Target, the ATP-dependent Clp protease adaptor ClpS from Bacteroidota: MKEKSKVHESIDSGKNKIWSLTLYNDDIHTFDYVIKALIEVCGHDFVQAEQCAFITHYKGRCQVRTGEREDLKPMKERLVVKELKAIIE

Starting nanobody, numbered sequentially along the chain: QVQLQESGGGLVQAGGSLRLSCAASGQISGILAMGWFRQAPGKEREFVALILRRSGITYYADSVQGRFTISRDNAETTVYLQMNSLKPEDTAVYYCAAGEGETYLGLNFFKYWGQGTQVTVSS

The predicted pose of the binder on its target:
Amino acid sequence: MKEKSKVHESIDSGKNKIWSLTLYNDDIHTFDYVIKALIEVCGHDFVQAEQCAFITHYKGRCQVRTGEREDLKPMKERLVVKELKAIIE
Amino acid sequence: QVQLQESGGGLVQAGGSLRLSCAASGQISGILAMGWFRQAPGKEREFVALILRRSGITYYADSVQGRFTISRDNAETTVYLQMNSLKPEDTAVYYCAAGEGETYLGLNFFKYWGQGTQVTVSS
């Protein structure tokens, strides 16, 4: 019965744009590693991080945060230091 | 290090119900999710349902949505599959499966499998 995680599919125009931080799948990190990283870097609770890890696994990618680009940039940089594939888009 | 034991299979008439159980034992602290798959003769094994162990969030294949319910006990060591409104096309060997947090994100998640229990739905 239960269904999908939340999605952030629309982007407003201009300087009011809401950005997305997206995590992409890889074959060099474990579920535990990714879950811990999302909690530490993106402020997820365990349930949110677990869901995002499963979405990333099955769908190839998951929006892990939204917001202003300046707020997302340090999060992206921390994920990249952990060798995770993360993009602001 | 994780053993899965299914029970509850059998023969039932169309429209009937069955409840499958799967008991997990061994080093289960690392298990993130448990689920059910099925395989009919001559067909590929297909996903049926899963439940995230700690959160209890569930996912179902479209073919069973609304008819099957996956659940777990309070100790999170046994999962159940309640199968209602059974149809002949539900006939299959049903397998319990589990995957752990040490699984690499890019690999198949479900690593542990039971031996299967036969469900036969007569018309």
């Amino acid at each position: 019965m239960k269904e999908k995680s939340k999605v952030h599919e629309s982007i407003d125009s201009g300087k009011n744009k809401i950005w997305s931080l997206t995590l992409y799948n890889d074959d060099i990190h474990t579920f535990d590693y990714v879950i811990k990283a999302l909690i530490e870097v993106c402020g997820h609770d365990f349930v949110q991080a677990e869901q995002c890890a499963f979405i990333t696994h099955y769908k190839g990618r998951c929006q892990v945060r939204t917001g202003e680009r300046e707020d997302l940039k340090p999060m992206k940089e921390r994920l990249v230091v952990k060798e995770l594939k993360a993009i602001i888009e | 290090q994780v053993q899965l034991q299914e029970s509850g299979g059998g023969l039932v008439q169309a429209g009937g119900s069955l409840r499958l159980s799967c008991a997990a034992s061994g080093q289960i602290s690392g298990i993130l999710a448990m689920g059910w798959f099925r395989q009919a003769p001559g067909k590929e094994r297909e996903f049926v349902a899963l439940i995230l162990r700690r959160s209890g969030i569930t996912y179902y294949a479209d073919s069973v949505q609304g008819r099957f319910t996956i659940s777990r006990d309070n100790a999170e060591t046994t999962v159940y599959l309640q199968m209602n409104s059974l149809k002949p096309e539900d006939t299959a060997v049903y397998y319990c499966a589990a995957g752990e947090g040490e699984t690499y994100l890019g690999l198949n998640f479900f690593k542990y499998w039971g031996q299967g229990t036969q469900v036969t739905v007569s018309s």

All structures and binding effects described here were inferred by computation, not observed.

## Candidate 1

E102Q replaced a CDR3 glutamate that only grazed target T30 and D32. The change was predicted to be neutral, and the starting design remained the incumbent. Q102 hydrogen-bonded to target D32 and binder L32 reached target E50, but these additions apparently counted for little.

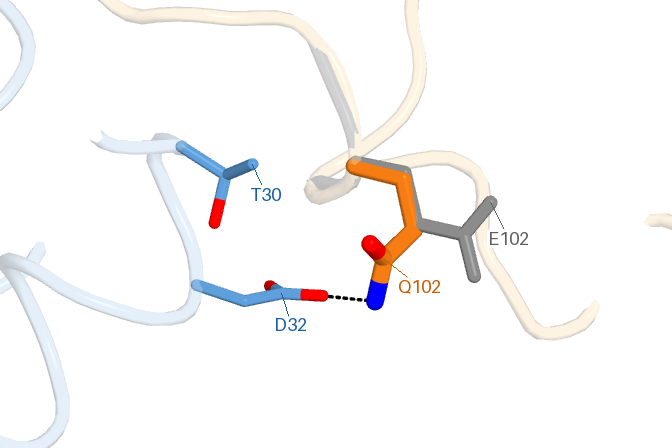
E102Q beside target T30 and D32, with the old side chain gray, the new one orange and target residues blue. Each close-up shows one of several predicted models, with close polar atoms joined by dashes; the text follows the consensus of the predictions, so the two can differ.

## Candidate 2

G101S added a side chain to a CDR3 glycine whose backbone hydrogen-bonded to those of target F31 and D32. Computed binding went down. The bonds survived and binder L32 again reached target E50, but binder E102 now lay close to the like-charged target D32. That repulsion, or strain in a turn suited to glycine, may have been responsible.

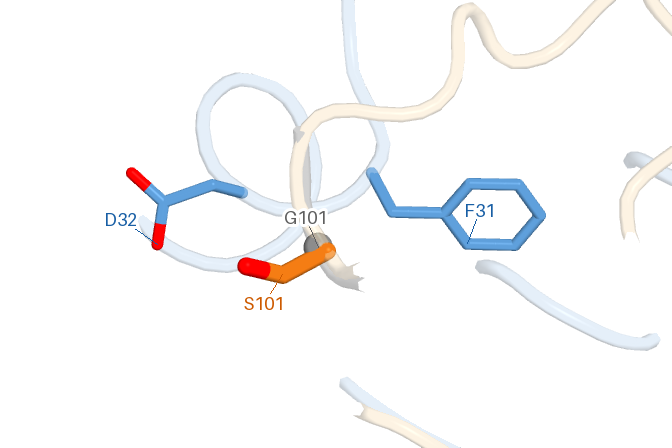
G101S with target F31 and D32.

## Candidate 3

L105V and F109Y were combined in CDR3. L105 had nestled among target N25, F31, A53, T56 and H57, its backbone hydrogen-bonding to H29 and H57, while F109 lay against target F31, F54 and H57. The candidate was expected to be a much weaker binder and could not be reliably placed. Valine may have underfilled the pocket, or the tyrosine hydroxyl may have been poorly accommodated.

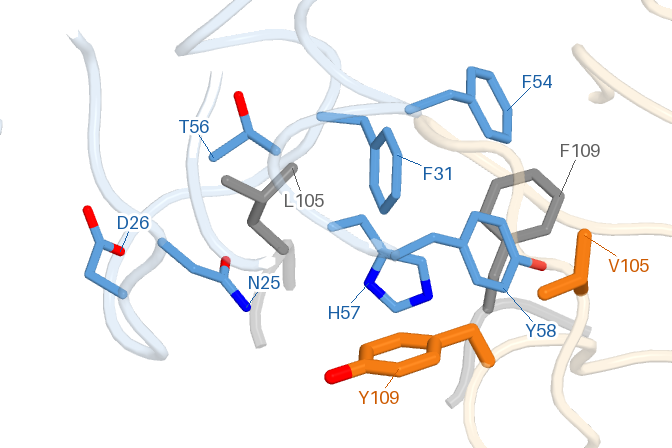
L105V and F109Y overlaid on the earlier pose, near target F31, F54 and H57.

## Candidate 4

Y104L and L105K replaced the tyrosine covering target I28, H29 and T30 and the pocket leucine next to it. Predicted binding was sharply reduced, with no dependable pose. Burying a charge in a largely nonpolar pocket was a plausible cause, although the replacements were not separated.

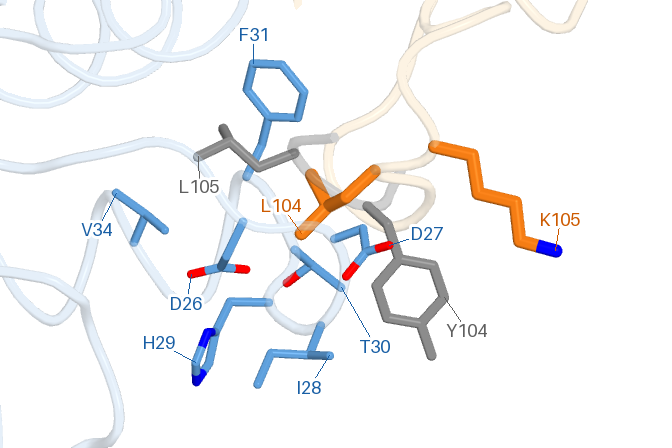
Y104L and L105K overlaid on the earlier pose, near target I28, H29, T30 and F31.

## Candidate 5

Y104K alone replaced the ring lying on target I28, H29 and T30. It was predicted to be beneficial, and the candidate became the incumbent. Lysine touched the same residues, so contacts did not explain the gain. Its charge may have suited a loop flanked by target D26, D27 and D32.

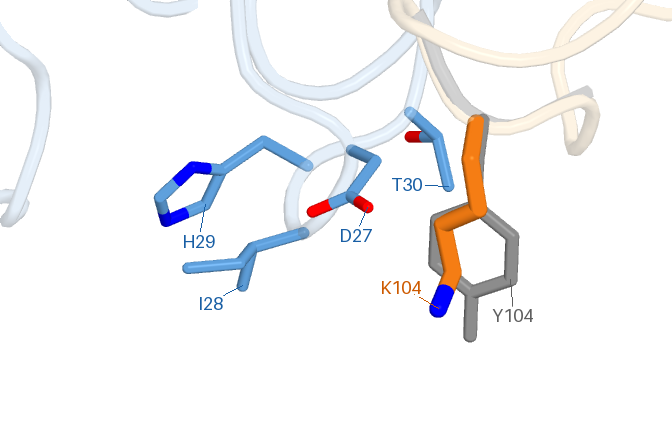
Y104K with target D27, I28, H29 and T30.

## Candidate 6

L32P replaced a CDR1 leucine resting on target F31, I35 and F54. By the model, the candidate was far less likely to bind, and its placement was uncertain. Proline probably lost the leucine's hydrophobic reach and may have distorted the loop.

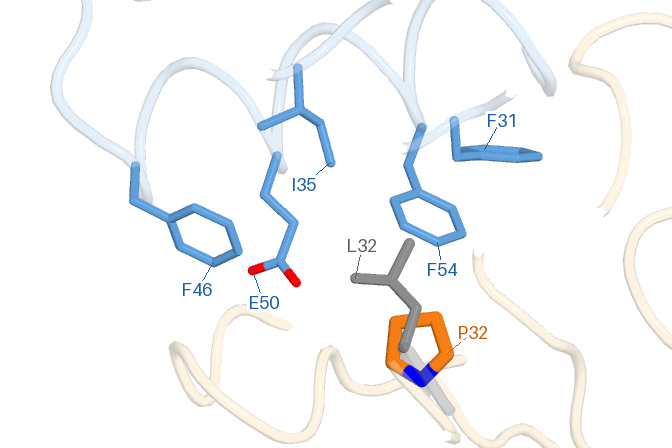
L32P with target F31, I35 and F54.

## Candidate 7

R54I replaced a CDR2 arginine lying against target F46. It came with T103F, at a CDR3 threonine that touched target F31 and shared a backbone hydrogen bond with it. Computed binding fell steeply, and no reliable complex emerged. A ring at 103 may have crowded that backbone pairing, but R54I could also have contributed.

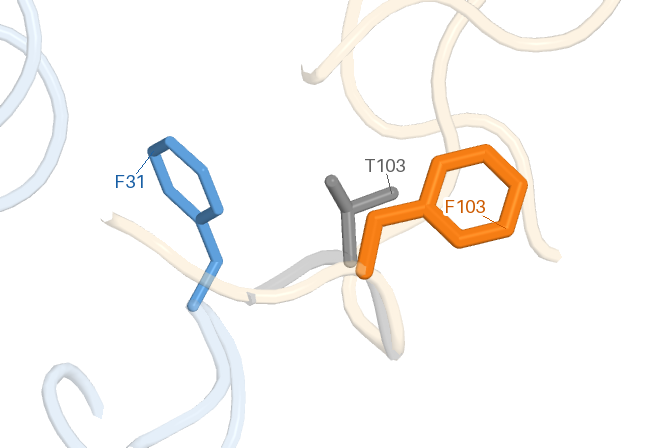
T103F with target F31.

## Candidate 8

L52F enlarged a CDR2 residue in contact with target E50 and F54. Predicted binding was improved, making this the new incumbent. F52 kept those partners, while binder L32 lost contact with target F54. The broader ring may have covered this face of the helix more effectively.

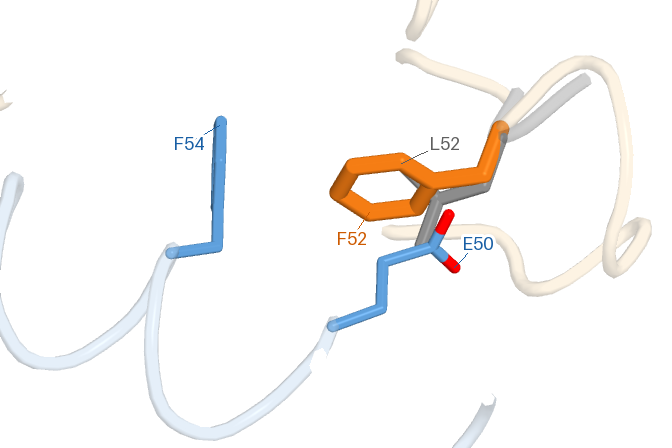
L52F with target E50 and F54.

## Candidate 9

F109N replaced the CDR3 ring then lying against target F31 and H57. The replacement was predicted to be strongly deleterious and left no convincing pose. A small polar amide was probably a poor cover for this aromatic surface.

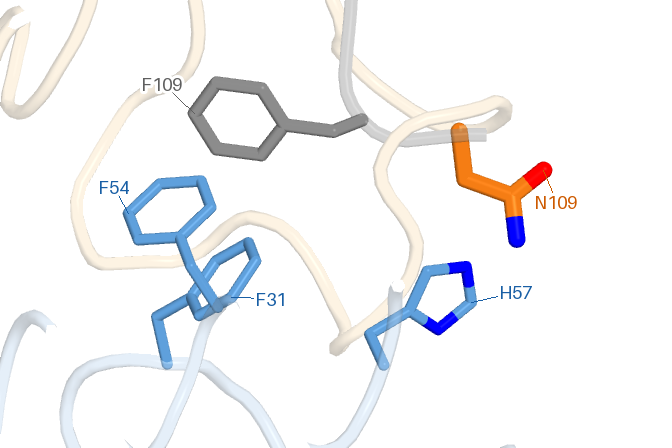
F109N with target F31, F54 and H57.

## Candidate 10

G106N replaced a CDR3 glycine that made a backbone-to-backbone hydrogen bond with target D26. A much weaker binder was expected, and its position was unresolved. The loop may have needed glycine's compactness or unusual backbone angles to approach so closely.

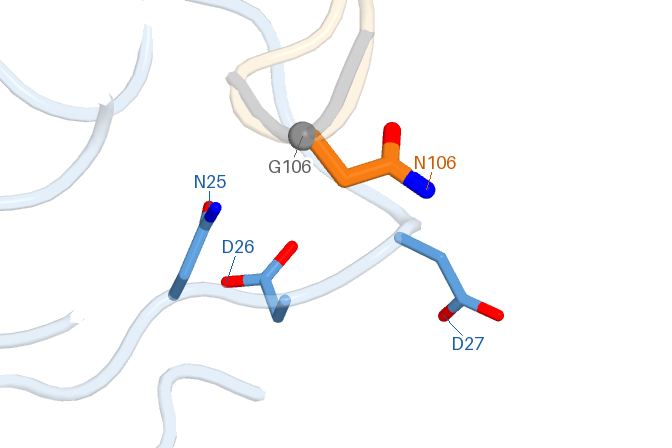
G106N with target N25, D26 and D27.

## Candidate 11

T103S and L105W altered the threonine on target F31 and the pocket leucine, whose neighbors now included target V34. Computed binding dropped greatly. S103 kept its backbone bond but lost its packing on target F31. W105 extended to target L23 and Y24 and hydrogen-bonded to N25 and D26, while binder L107 met target D27. The added contacts did not compensate, perhaps because the indole strained the pocket or the threonine methyl was missed.

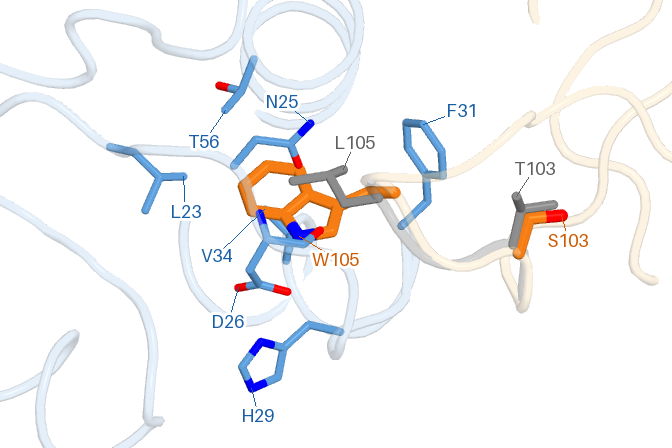
T103S and L105W with target L23, N25, D26 and F31.

## Candidate 12

L32Y replaced the CDR1 leucine, then touching target F31 and E50, and L105I replaced the pocket leucine. The pair was predicted to be highly deleterious, with no trustworthy pose. Tyrosine may have been too large, or isoleucine, which like valine branches next to the backbone, may have fitted badly.

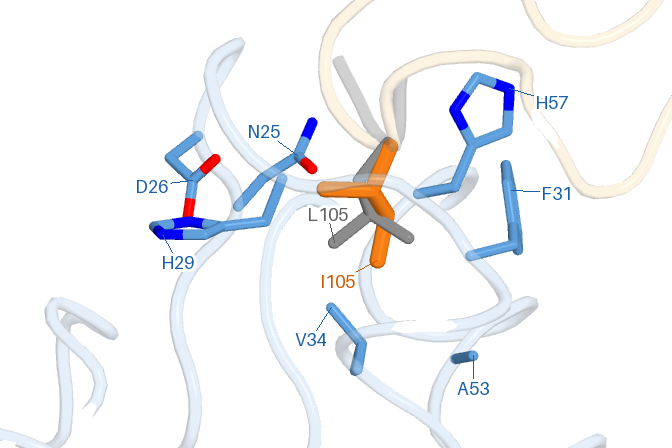
L105I with target H29, F31, V34, A53 and H57.

## Candidate 13

E100D shortened a CDR3 residue that barely reached target F31, and G101P replaced the glycine bonded to the backbone of target F31 and D32. Predicted binding was greatly reduced, and the nanobody could not be placed with confidence. Proline was the likelier cause, since it restricts the backbone and lacks an amide hydrogen to donate.

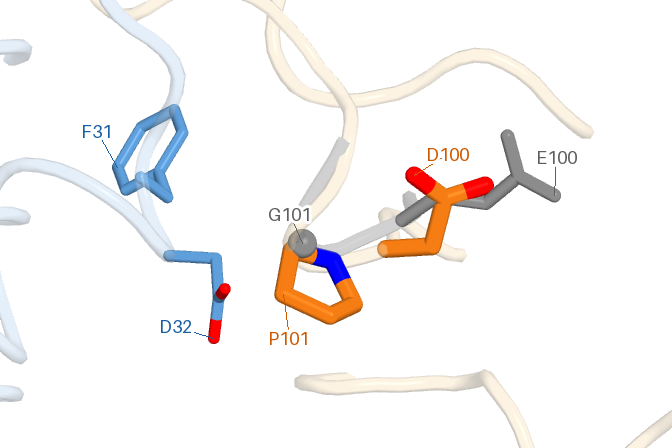
E100D and G101P with target F31 and D32.

## Candidate 14

L105F alone replaced the leucine enclosed by target N25, F31, V34, A53, T56 and H57. The model made this candidate much less likely to bind and gave no reliable pose. Since the replacement was also hydrophobic, the pocket appeared selective for shape and poorly suited to a rigid ring.

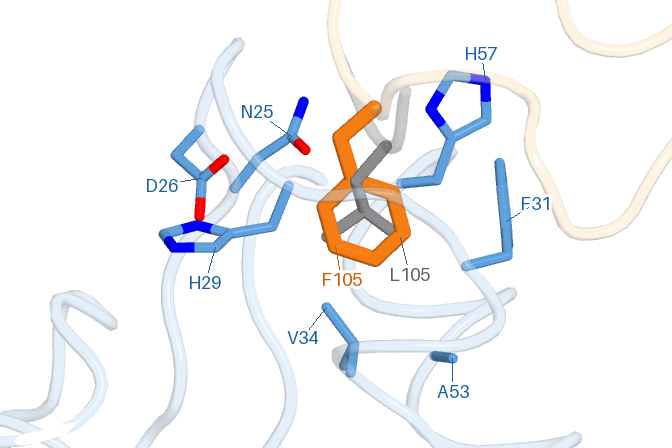
L105F with target F31, V34, A53 and H57.

## Candidate 15

I57G removed a CDR2 side chain resting on target V47, and L105M replaced the pocket leucine. Computed binding went up, and both entered the incumbent. M105 kept most of the pocket contacts and added a backbone hydrogen bond to target N25, while G57 scarcely touched V47.

Binder L32 gained target I35, and binder framework residue F47 gained target F54 and Y58. Binder F52, R54 and K104 lost target F54, F46 and I28, respectively. Methionine's flexibility or the room freed at 57 may have let the nanobody settle differently, but neither was tested alone.

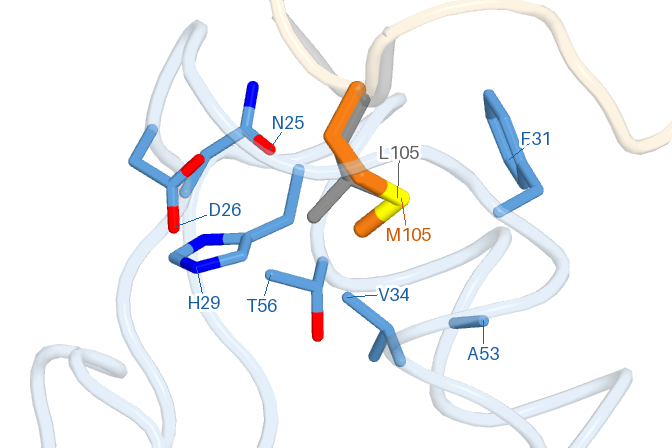
L105M with target N25, H29, F31, V34, A53 and T56.

## Candidate 16

Y59A truncated a CDR2 tyrosine spanning target F54, I55 and Y58, and F110R replaced a CDR3 ring on target F54. The candidate was expected to bind far more weakly and had no credible pose. Both replacements stripped aromatic cover from the same hydrophobic patch, and either might have caused the loss.

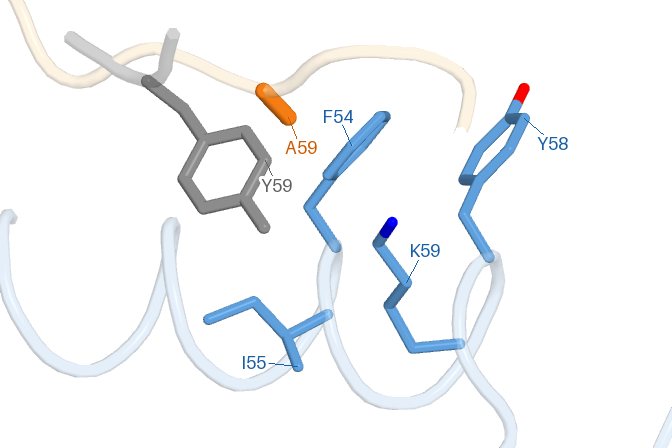
Y59A with target F54, I55, Y58 and K59.

## Candidate 17

L107R and N108P replaced a CDR3 leucine that grazed target H57 and an asparagine with no persistent target contact. Together they were predicted to be beneficial and were carried forward. R107 only brushed target D27 and H57, P108 brushed H57, and binder K104 lost target H29. These contacts explained little, though arginine may have complemented the acidic loop or proline may have stiffened CDR3.

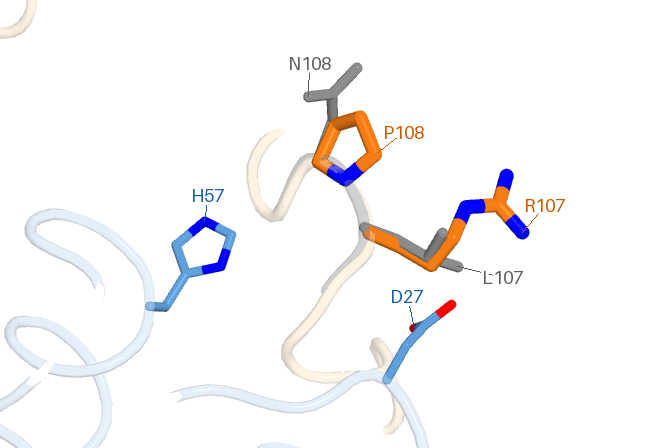
L107R and N108P with target D27 and H57.

## Candidate 18

L32F enlarged the leucine on target F31 and I35, while M105L reverted the methionine lodged among target T30, F31, V34, A53, T56 and H57. Predicted binding was markedly reduced. F32 additionally reached target E50, and L105 resumed its earlier contacts without methionine's bond to target N25. Binder F52 regained target F54, and binder K104 met target T30 and bonded to the backbone of I28. The contacts gave no clear explanation, although extra bulk at 32 was a suspect.

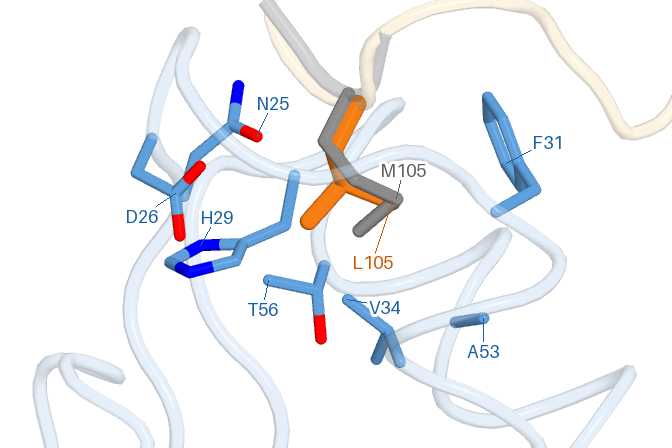
M105L with target N25, H29, F31, V34, A53 and T56.

## Candidate 19

M105L, the same pocket reversion, was paired with F109L at the ring on target F31 and H57. Predicted binding was essentially unchanged, and the incumbent stayed. L105 sat as before, L109 kept the ring's partners and added target F54, and binder F110 lost F54. Leucine thus seemed acceptable at both positions, which pointed toward L32F in the previous candidate without proving it.

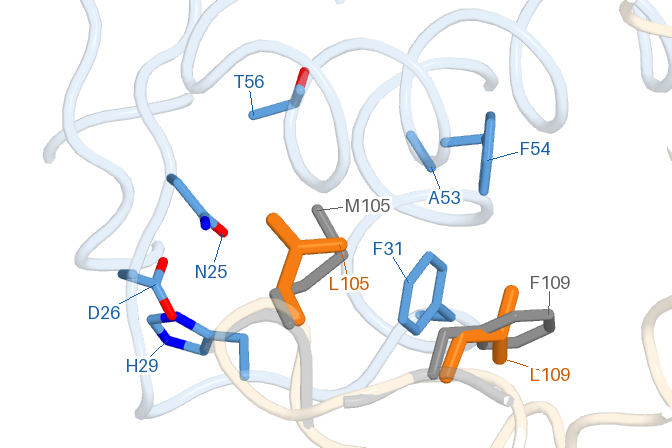
M105L and F109L with target H29, F31, A53, F54 and T56.

## Final design

Candidate 17 was the best overall, carrying L52F, I57G, Y104K, L105M, L107R and N108P. It had a confidently modelled interface and was expected to be a far stronger binder than the start.

Final sequence: QVQLQESGGGLVQAGGSLRLSCAASGQISGILAMGWFRQAPGKEREFVALIFRRSGGTYYADSVQGRFTISRDNAETTVYLQMNSLKPEDTAVYYCAAGEGETKMGRPFFKYWGQGTQVTVSS

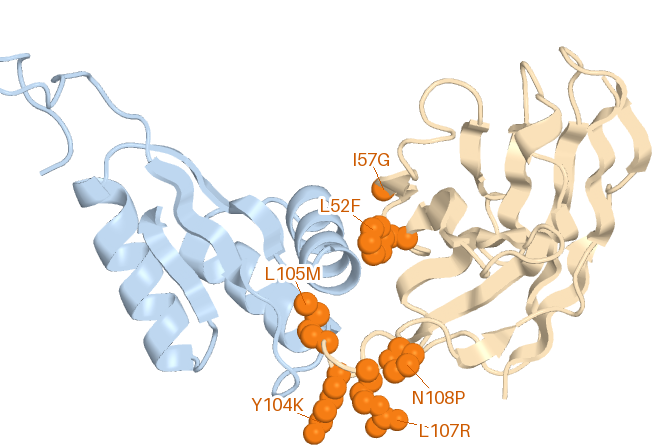
The final complex, with the target pale blue, the binder pale orange and side chains differing from the start as orange spheres.

The predictions favored a CDR3 that paired its backbone with target D26, H29, F31 and D32 and placed methionine or leucine at 105 in the pocket lined by target F31, V34, A53, T56 and H57. Candidates with aromatic, β-branched or charged residues at 105 all fared badly, though only phenylalanine was tested alone. Glycine was preferred at binder 101 and 106, and threonine at 103 was best left in place.

Around target F31 and F54, the predictions favored hydrophobic cover: leucine at binder 32, phenylalanine or possibly leucine at 109, and aromatics at 47, 59 and 110, with phenylalanine at 52 beside target E50 and Q51. Near the acidic target loop, lysine was favored at binder 104, as was arginine at 107 together with proline at 108. The changes to avoid were proline or rings at 32, side chains on the contact glycines of CDR3, and polar residues on the hydrophobic patch, and extra contacts alone did not ensure better predicted binding.